Designing a minibinder against an exosome protein from Thermofilaceae

The target was an exosome protein from Thermofilaceae, with this sequence: MKKTRLATSVEISSFIHATEEEERVLQAVKNLLPPDLRNLEYVDVKKSISYGYYGNPIVFLSLNFPESQVDEITLYILSHLPKGDIKSILDDFEKRFARGRLYLRFDKQEAYYGNLKLSEGDEVIKCVIKFKPHLRKRGDFESVFKELGVLS

The starting minibinder had this sequence: SVMEDFKKDDEKILKELYKQFRQVKNAPANSPAEKAEKEKMINSLIKIIAMVLRDIDEVEEAIEEAKKQ

The predicted pose of the binder on its target:
């Protein structure tokens, strides 16, 4: 049973300035993922410096997923955004989509509490979803959102 | 646009990374162990800075495509 693929990659990333924030940001990132993919197997963590010499390290957290998981994650994210954010994606499509990629900035604190919400603020988890070639225009995405039941 | 916000996010962090790079590069290192640790931090910073610069390039291409008719 093969289905038409939606996306070819999902990248999730965030910058962290403190160890305490690291655990909270990891929980926030888990909440963007389907429950069965929350073991963070594909997380990459890079630290700029060692603690104690020049302040706290800047921690770069990034997640990339094997192609077999990409559609499940994409569908989870799109299905768990509030309808107002889905509408905003469509209304401002050209501000969020280019070169086959949808650019999403999630409120970090809301994600920590289990709520996926797009943000205009500074404290975000960044997500880029690269879509298959048949998904390029607002209307293509409107059709997908209707099939998902996230559009009224 | 959200792509411009992505770029602003990256530019803010890039300034902090360059600040740390200068602090590490200018720090004294008087023993072989201190010199080795300094070099590890410089290399780690170079890797992260390079990743941020690539992300900026990608998002700039997205911004340019979005401006086309």

Every structure and effect described here was predicted by computer, and none was measured.

The first round made M41I in the binder's second helix, and the variant was predicted to bind more weakly than the starting design. M41 had rested against the target's I49 and Y54, whereas isoleucine met only Y53, and the binder's Q20 lost its packing against target I49 and I58. A shorter, branched side chain probably could not follow this surface as flexible methionine had. The starting design was kept.

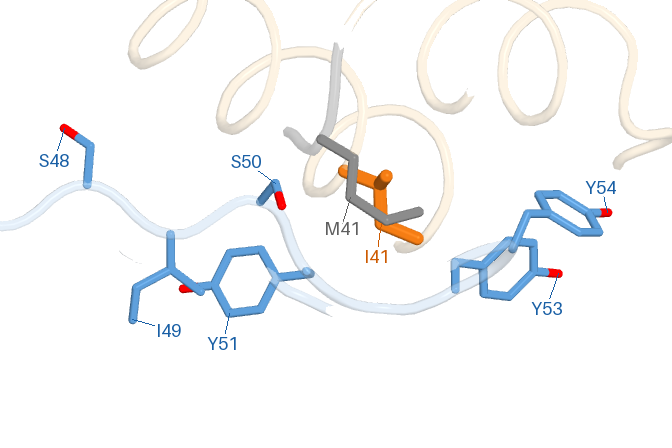
M41I beside target I49, Y53 and Y54, with the old side chain gray, the new one orange and the target's residues blue. The close-ups each come from a single predicted structure, whose polar contacts are dashed; the discussion ignores those that don't recur across predictions.

Next came M3E, near the start of the first helix, and predicted binding was far worse. M3 had lain against the target's K95, R96, A98 and Y103. The variant could not be placed reliably on the target, so its contacts were unknown. Although lysine and arginine might seem to invite an acid, their long stems also offer a nonpolar surface, which methionine probably suited better.

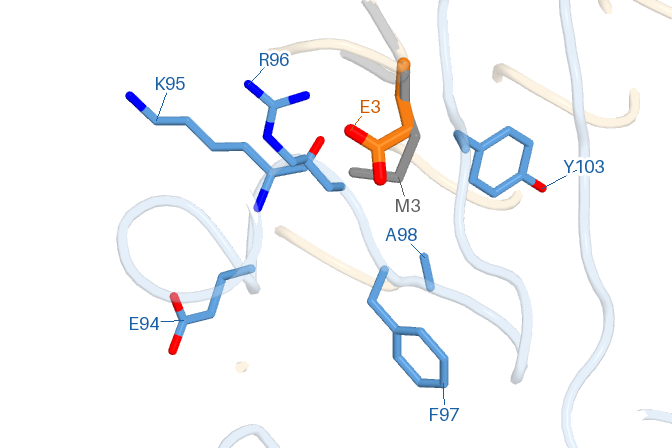
M3E with target K95, R96, A98 and Y103.

The third round combined D9E in the first helix with A62L in the second, and the pair strongly disfavored binding in the prediction. D9 had formed a salt bridge with the target's R105 and leaned on K126, while A62 had sat against target Y103. Again no dependable bound arrangement emerged. A longer acid might have misplaced the charge, or leucine might have been too bulky, but the two effects could not be separated.

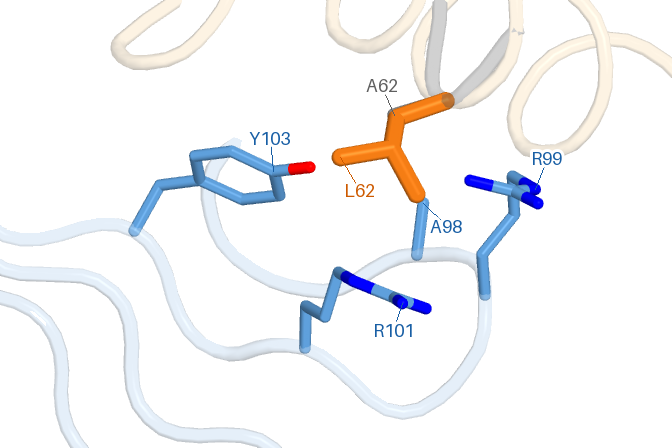
A62L near target R99, R101 and Y103, with the variant laid onto the earlier design's pose.

D55L, in the second helix, strengthened predicted binding. Aspartate had formed a salt bridge with the target's K126, and leucine instead packed against target F60. K126 still had partners, since the binder's D10 kept its salt bridge, D9 added one and F6 gained a backbone hydrogen bond to it. The binder's K12 also paired with target D122. A dispensable charge seemed to have been traded for a useful hydrophobic contact, and this variant became the best design so far.

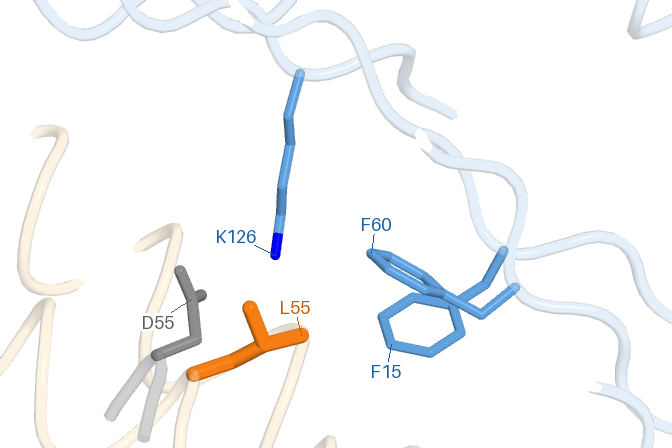
D55L with target F15, F60 and K126.

With D10N and Q23E introduced together into the first helix, binding was expected to weaken sharply. The salt bridge from D10 to the target's K126 became a hydrogen bond, while position 23 touched target Y54 both before and after. The binder's F6 also lost its packing against target L104 and its backbone hydrogen bond to K126. Losing the charge pair was a plausible cause, though this round alone could not assign the effect, and neither substitution was kept.

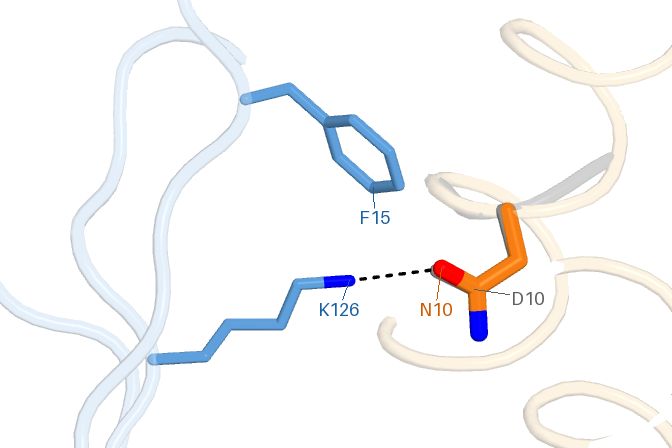
D10N with target F15 and K126.

Round six tried S44L in the second helix, which proved highly unfavorable for modelled binding. In the best design so far, S44 packed against the target's Y51 and made a hydrogen bond to its backbone. Leucine, whose side chain cannot form such a bond, only grazed target K47 and I49. The position appeared to suit a small polar residue able to approach the target's main chain.

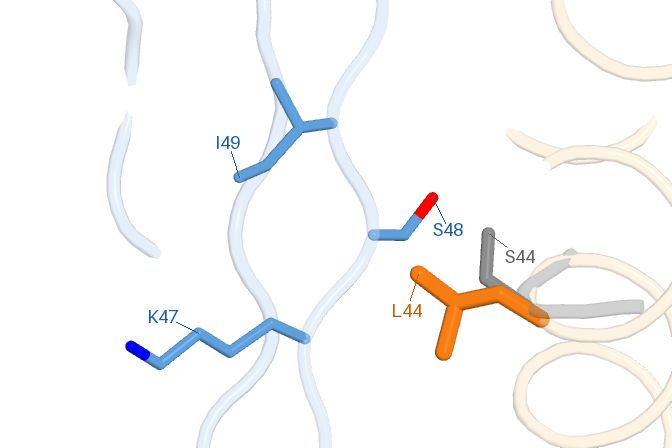
S44L near target K47, S48 and I49, with the old binder laid onto the new pose.

D10N was then made alone on the best design so far, and the variant was the weaker predicted binder. A hydrogen bond again replaced the salt bridge with the target's K126, and the binder's F6 lost contact with target L104 and R105. Because asparagine is close to aspartate in size, the comparison suggested that the negative charge itself mattered. The drop was smaller than with Q23E present, hinting that Q23E had added a cost of its own.

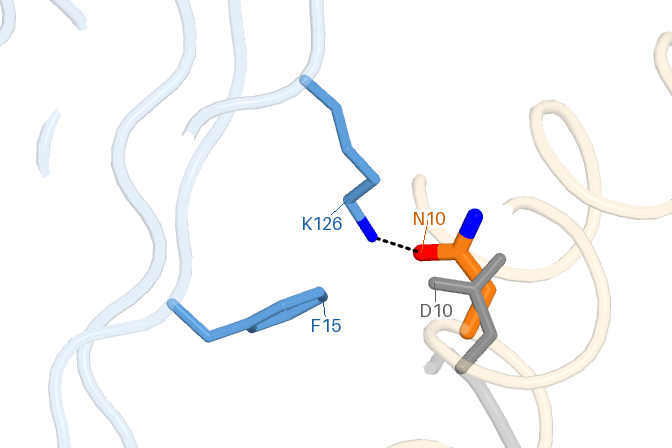
The single substitution D10N with target F15 and K126.

For Q20V, in the first helix, computed binding fell far below that of the best design so far. Q20 had made hydrogen bonds to the target's S50 and to the backbone of N56. The variant had no trustworthy placement to inspect, but valine has neither the reach nor the amide of glutamine, so it presumably could not hold on to this target loop.

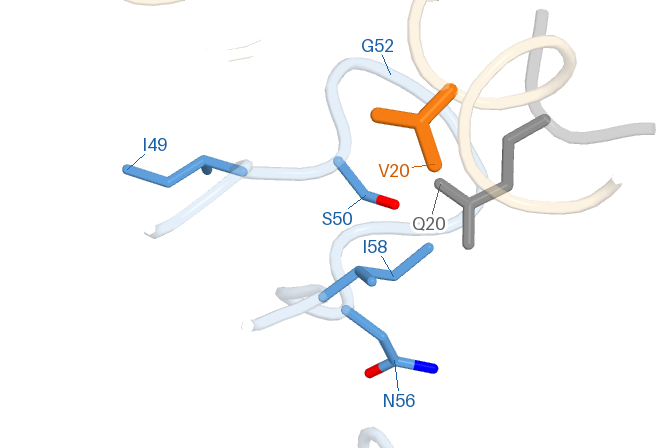
Q20V with target S50, G52, N56 and I58.

E61K and E65D, toward the end of the second helix, together favored binding in the prediction. Lysine gave up the salt bridge that E61 had made with the target's R99 but still packed against it. Aspartate, like E65 before it, touched R99 and made a hydrogen bond to its backbone. These contacts did not explain the gain, and neither substitution could be credited alone. Both were carried forward with D55L as the best design so far.

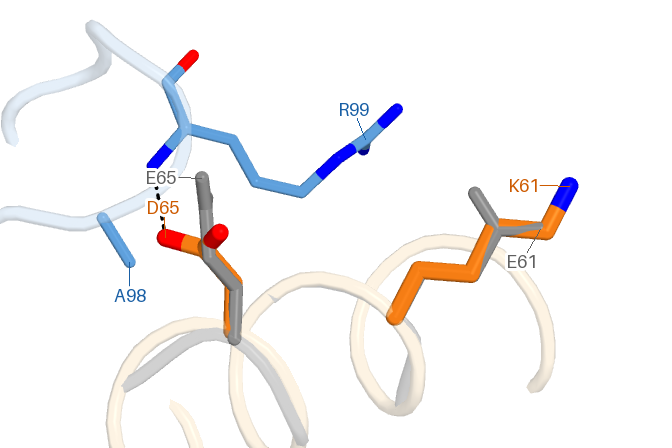
E61K and E65D with target A98 and R99.

M41F greatly weakened predicted binding. Methionine at this point lay against the target's Y51 and Y53, whereas phenylalanine met I49, Y51 and G55, and the binder shifted on the target. The salt bridge from binder K12 to target D122 and the hydrogen bond from binder Q20 to target S50 both disappeared. Taken with M41I, this suggested that the site needed methionine's slender, adaptable shape as well as its hydrophobicity.

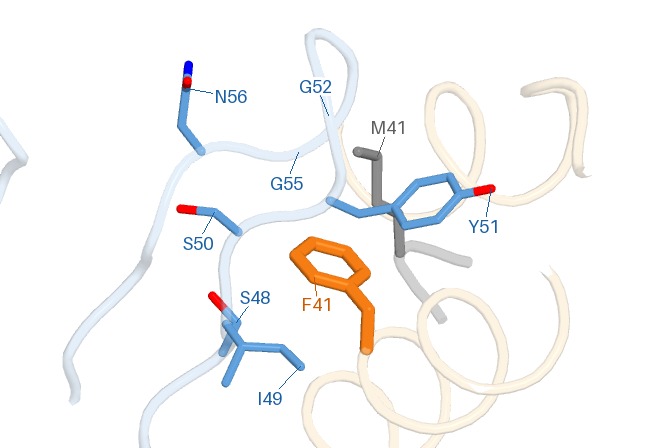
M41F with target I49, Y51, G55 and N56.

When L45A and I48L were introduced into the second helix, binding was expected to stay about the same. L45 had only brushed the target's S50 and Y51, and alanine still brushed S50. At binder position 48, the packing moved from target S48 and S50 to S50 and I58. Trimming a marginal contact and exchanging similar hydrophobic residues seemed tolerable, although opposing effects could have cancelled. The pair was not adopted.

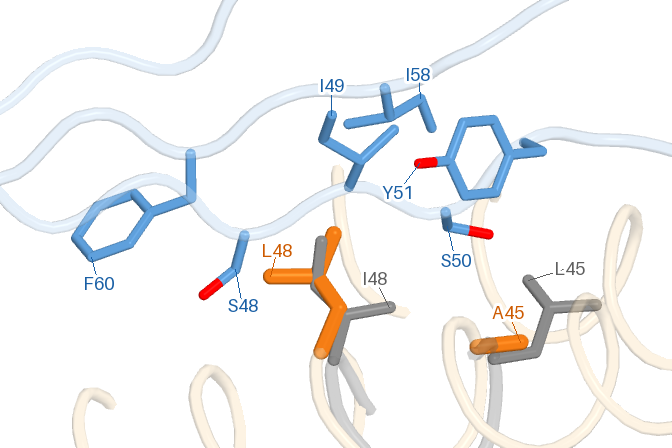
L45A and I48L with target S48, S50, Y51 and I58.

The next round paired D9I with A27P, and the predicted effect was strongly unfavorable. D9 had formed salt bridges with the target's R105 and K126, whereas isoleucine could only pack against F15 and K126. In the binder's loop between the helices, A27 had touched target Y53, but proline made no lasting contact. Either the lost charge or a stiffened loop could have been responsible.

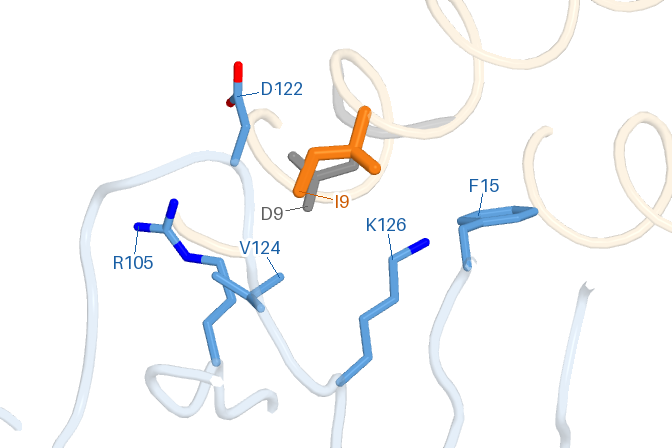
D9I with target F15, R105 and K126.

A variant carrying K12F and M51F, one in each helix, was predicted to bind much more weakly than the best design so far. K12 had formed a salt bridge with the target's D122, and its replacement hardly reached target F15. M51 had packed against target F60, and phenylalanine there added K46 and S62. Meanwhile the binder's I13 and E16 lost contact with target I58. The added aromatic surface apparently did not repay these losses, though neither substitution was tested alone.

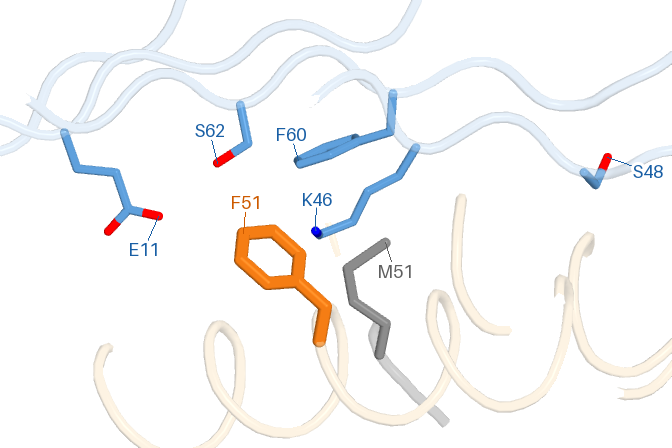
M51F with target K46, F60 and S62.

For A62F, the outlook for binding was also far poorer. Alanine had touched only the target's Y103, while phenylalanine reached R99 and R101 as well. However, the binder's K61 came away from R99, and D65 exchanged its hydrogen bond to the R99 backbone for a salt bridge. The ring probably crowded this end of the helix out of its close fit. A need for a small residue here would also be consistent with the earlier round containing A62L.

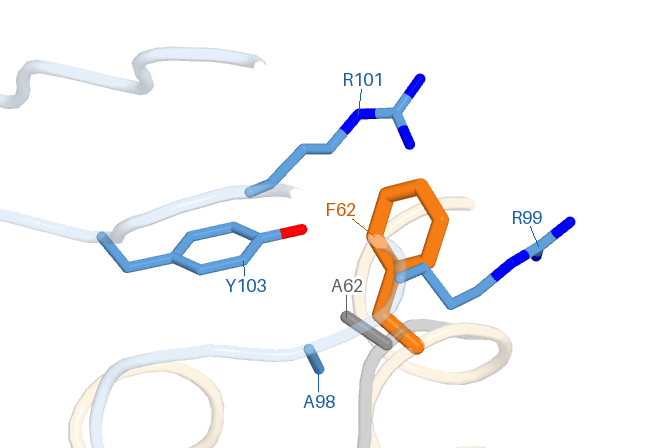
A62F with target R99, R101 and Y103.

K8R, in the first helix, had an essentially neutral influence on modelled binding. Lysine had made no persistent contact with the target. Arginine formed a salt bridge with target D122 but also approached the positive R105, and the binder's D9 came close to the negative D122. Attraction and repulsion may have balanced, and the substitution was not kept.

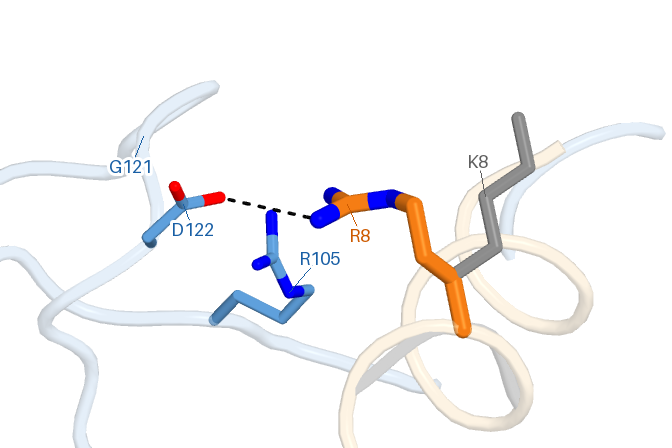
K8R with target R105, G121 and D122.

I13V, also in the first helix, left predicted binding about unchanged. Both side chains packed against the target's F15 and I58. Valine retains isoleucine's branched, hydrophobic character, so the one extra carbon seemed to contribute little. The best design so far kept I13.

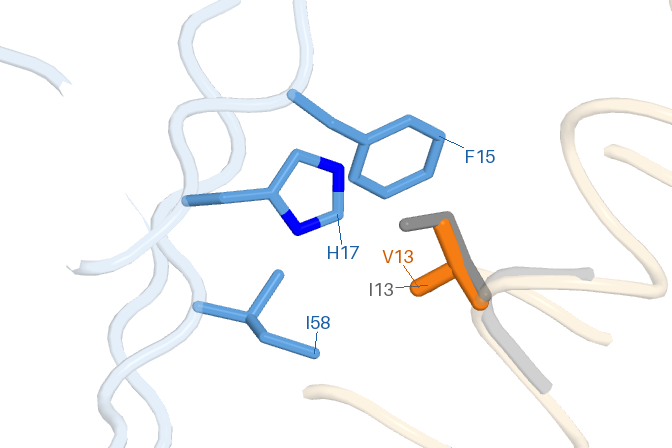
I13V with target F15, H17 and I58.

With D9Q and L55W introduced together, binding was expected to become much weaker. D9 had paired with the target's R105 and K126, and L55 had rested on target F60. The prediction gave no convincing complex for the variant. Glutamine removed a charge from a basic patch, while tryptophan may have overfilled a space that suited leucine, and either could account for the result.

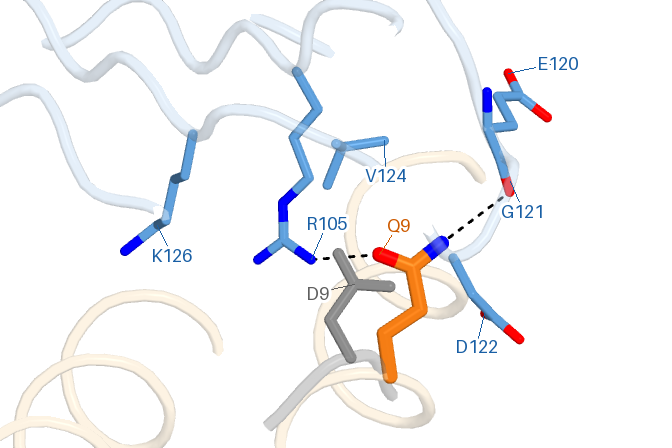
D9Q with target R105, D122 and K126.

V52H, in the second helix, was very unfavorable for computed binding. Valine had packed against the target's F15, whereas histidine met F60 instead. Hydrogen bonds from the binder's F6 to target K126 and from its S44 to the backbone of target Y51 also vanished. A larger, more polar ring probably fitted poorly in this hydrophobic patch and disturbed contacts on both sides of it.

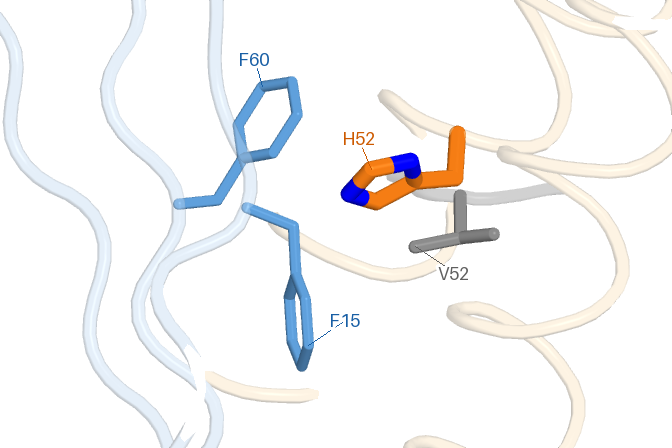
V52H with target F15 and F60.

The best design overall came from round nine and carried D55L, E61K and E65D. It was predicted to bind far better than the starting design, with a confidently modelled interface.

Its sequence was: SVMEDFKKDDEKILKELYKQFRQVKNAPANSPAEKAEKEKMINSLIKIIAMVLRLIDEVEKAIEDAKKQ

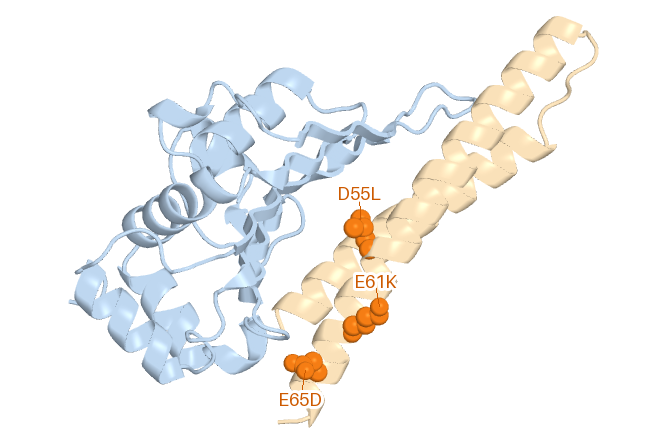
The whole final complex, with the target pale blue, the binder pale orange and the side chains that differ from the start shown as orange spheres.

The predictions favored a binder that covered the target's F15, I58 and F60 with moderately sized hydrophobic residues: isoleucine or valine at 13, valine at 52 and leucine at 55. Beside that patch, they favored an acid at binder position 10 facing target K126, and probably another at 9 facing R105 and K126, although D9 was never changed alone. Around target Y103, they favored methionine at 3 and a small residue at 62. The binder's V2 and F6 also made extensive contacts there but were not varied, and K61 and D65, against target R99, were supported only as a pair.

Along the target loop from S50 to N56, the predictions favored hydrogen-bonding side chains at binder positions 20 and 44 and a flexible methionine at 41. They argued against making positions 20 or 44 hydrophobic, placing an acid at 3, neutralizing 10, or putting rings at 41, 52 or 62. Throughout, they favored side chains that fitted their site and preserved neighboring contacts over those that simply touched more of the target.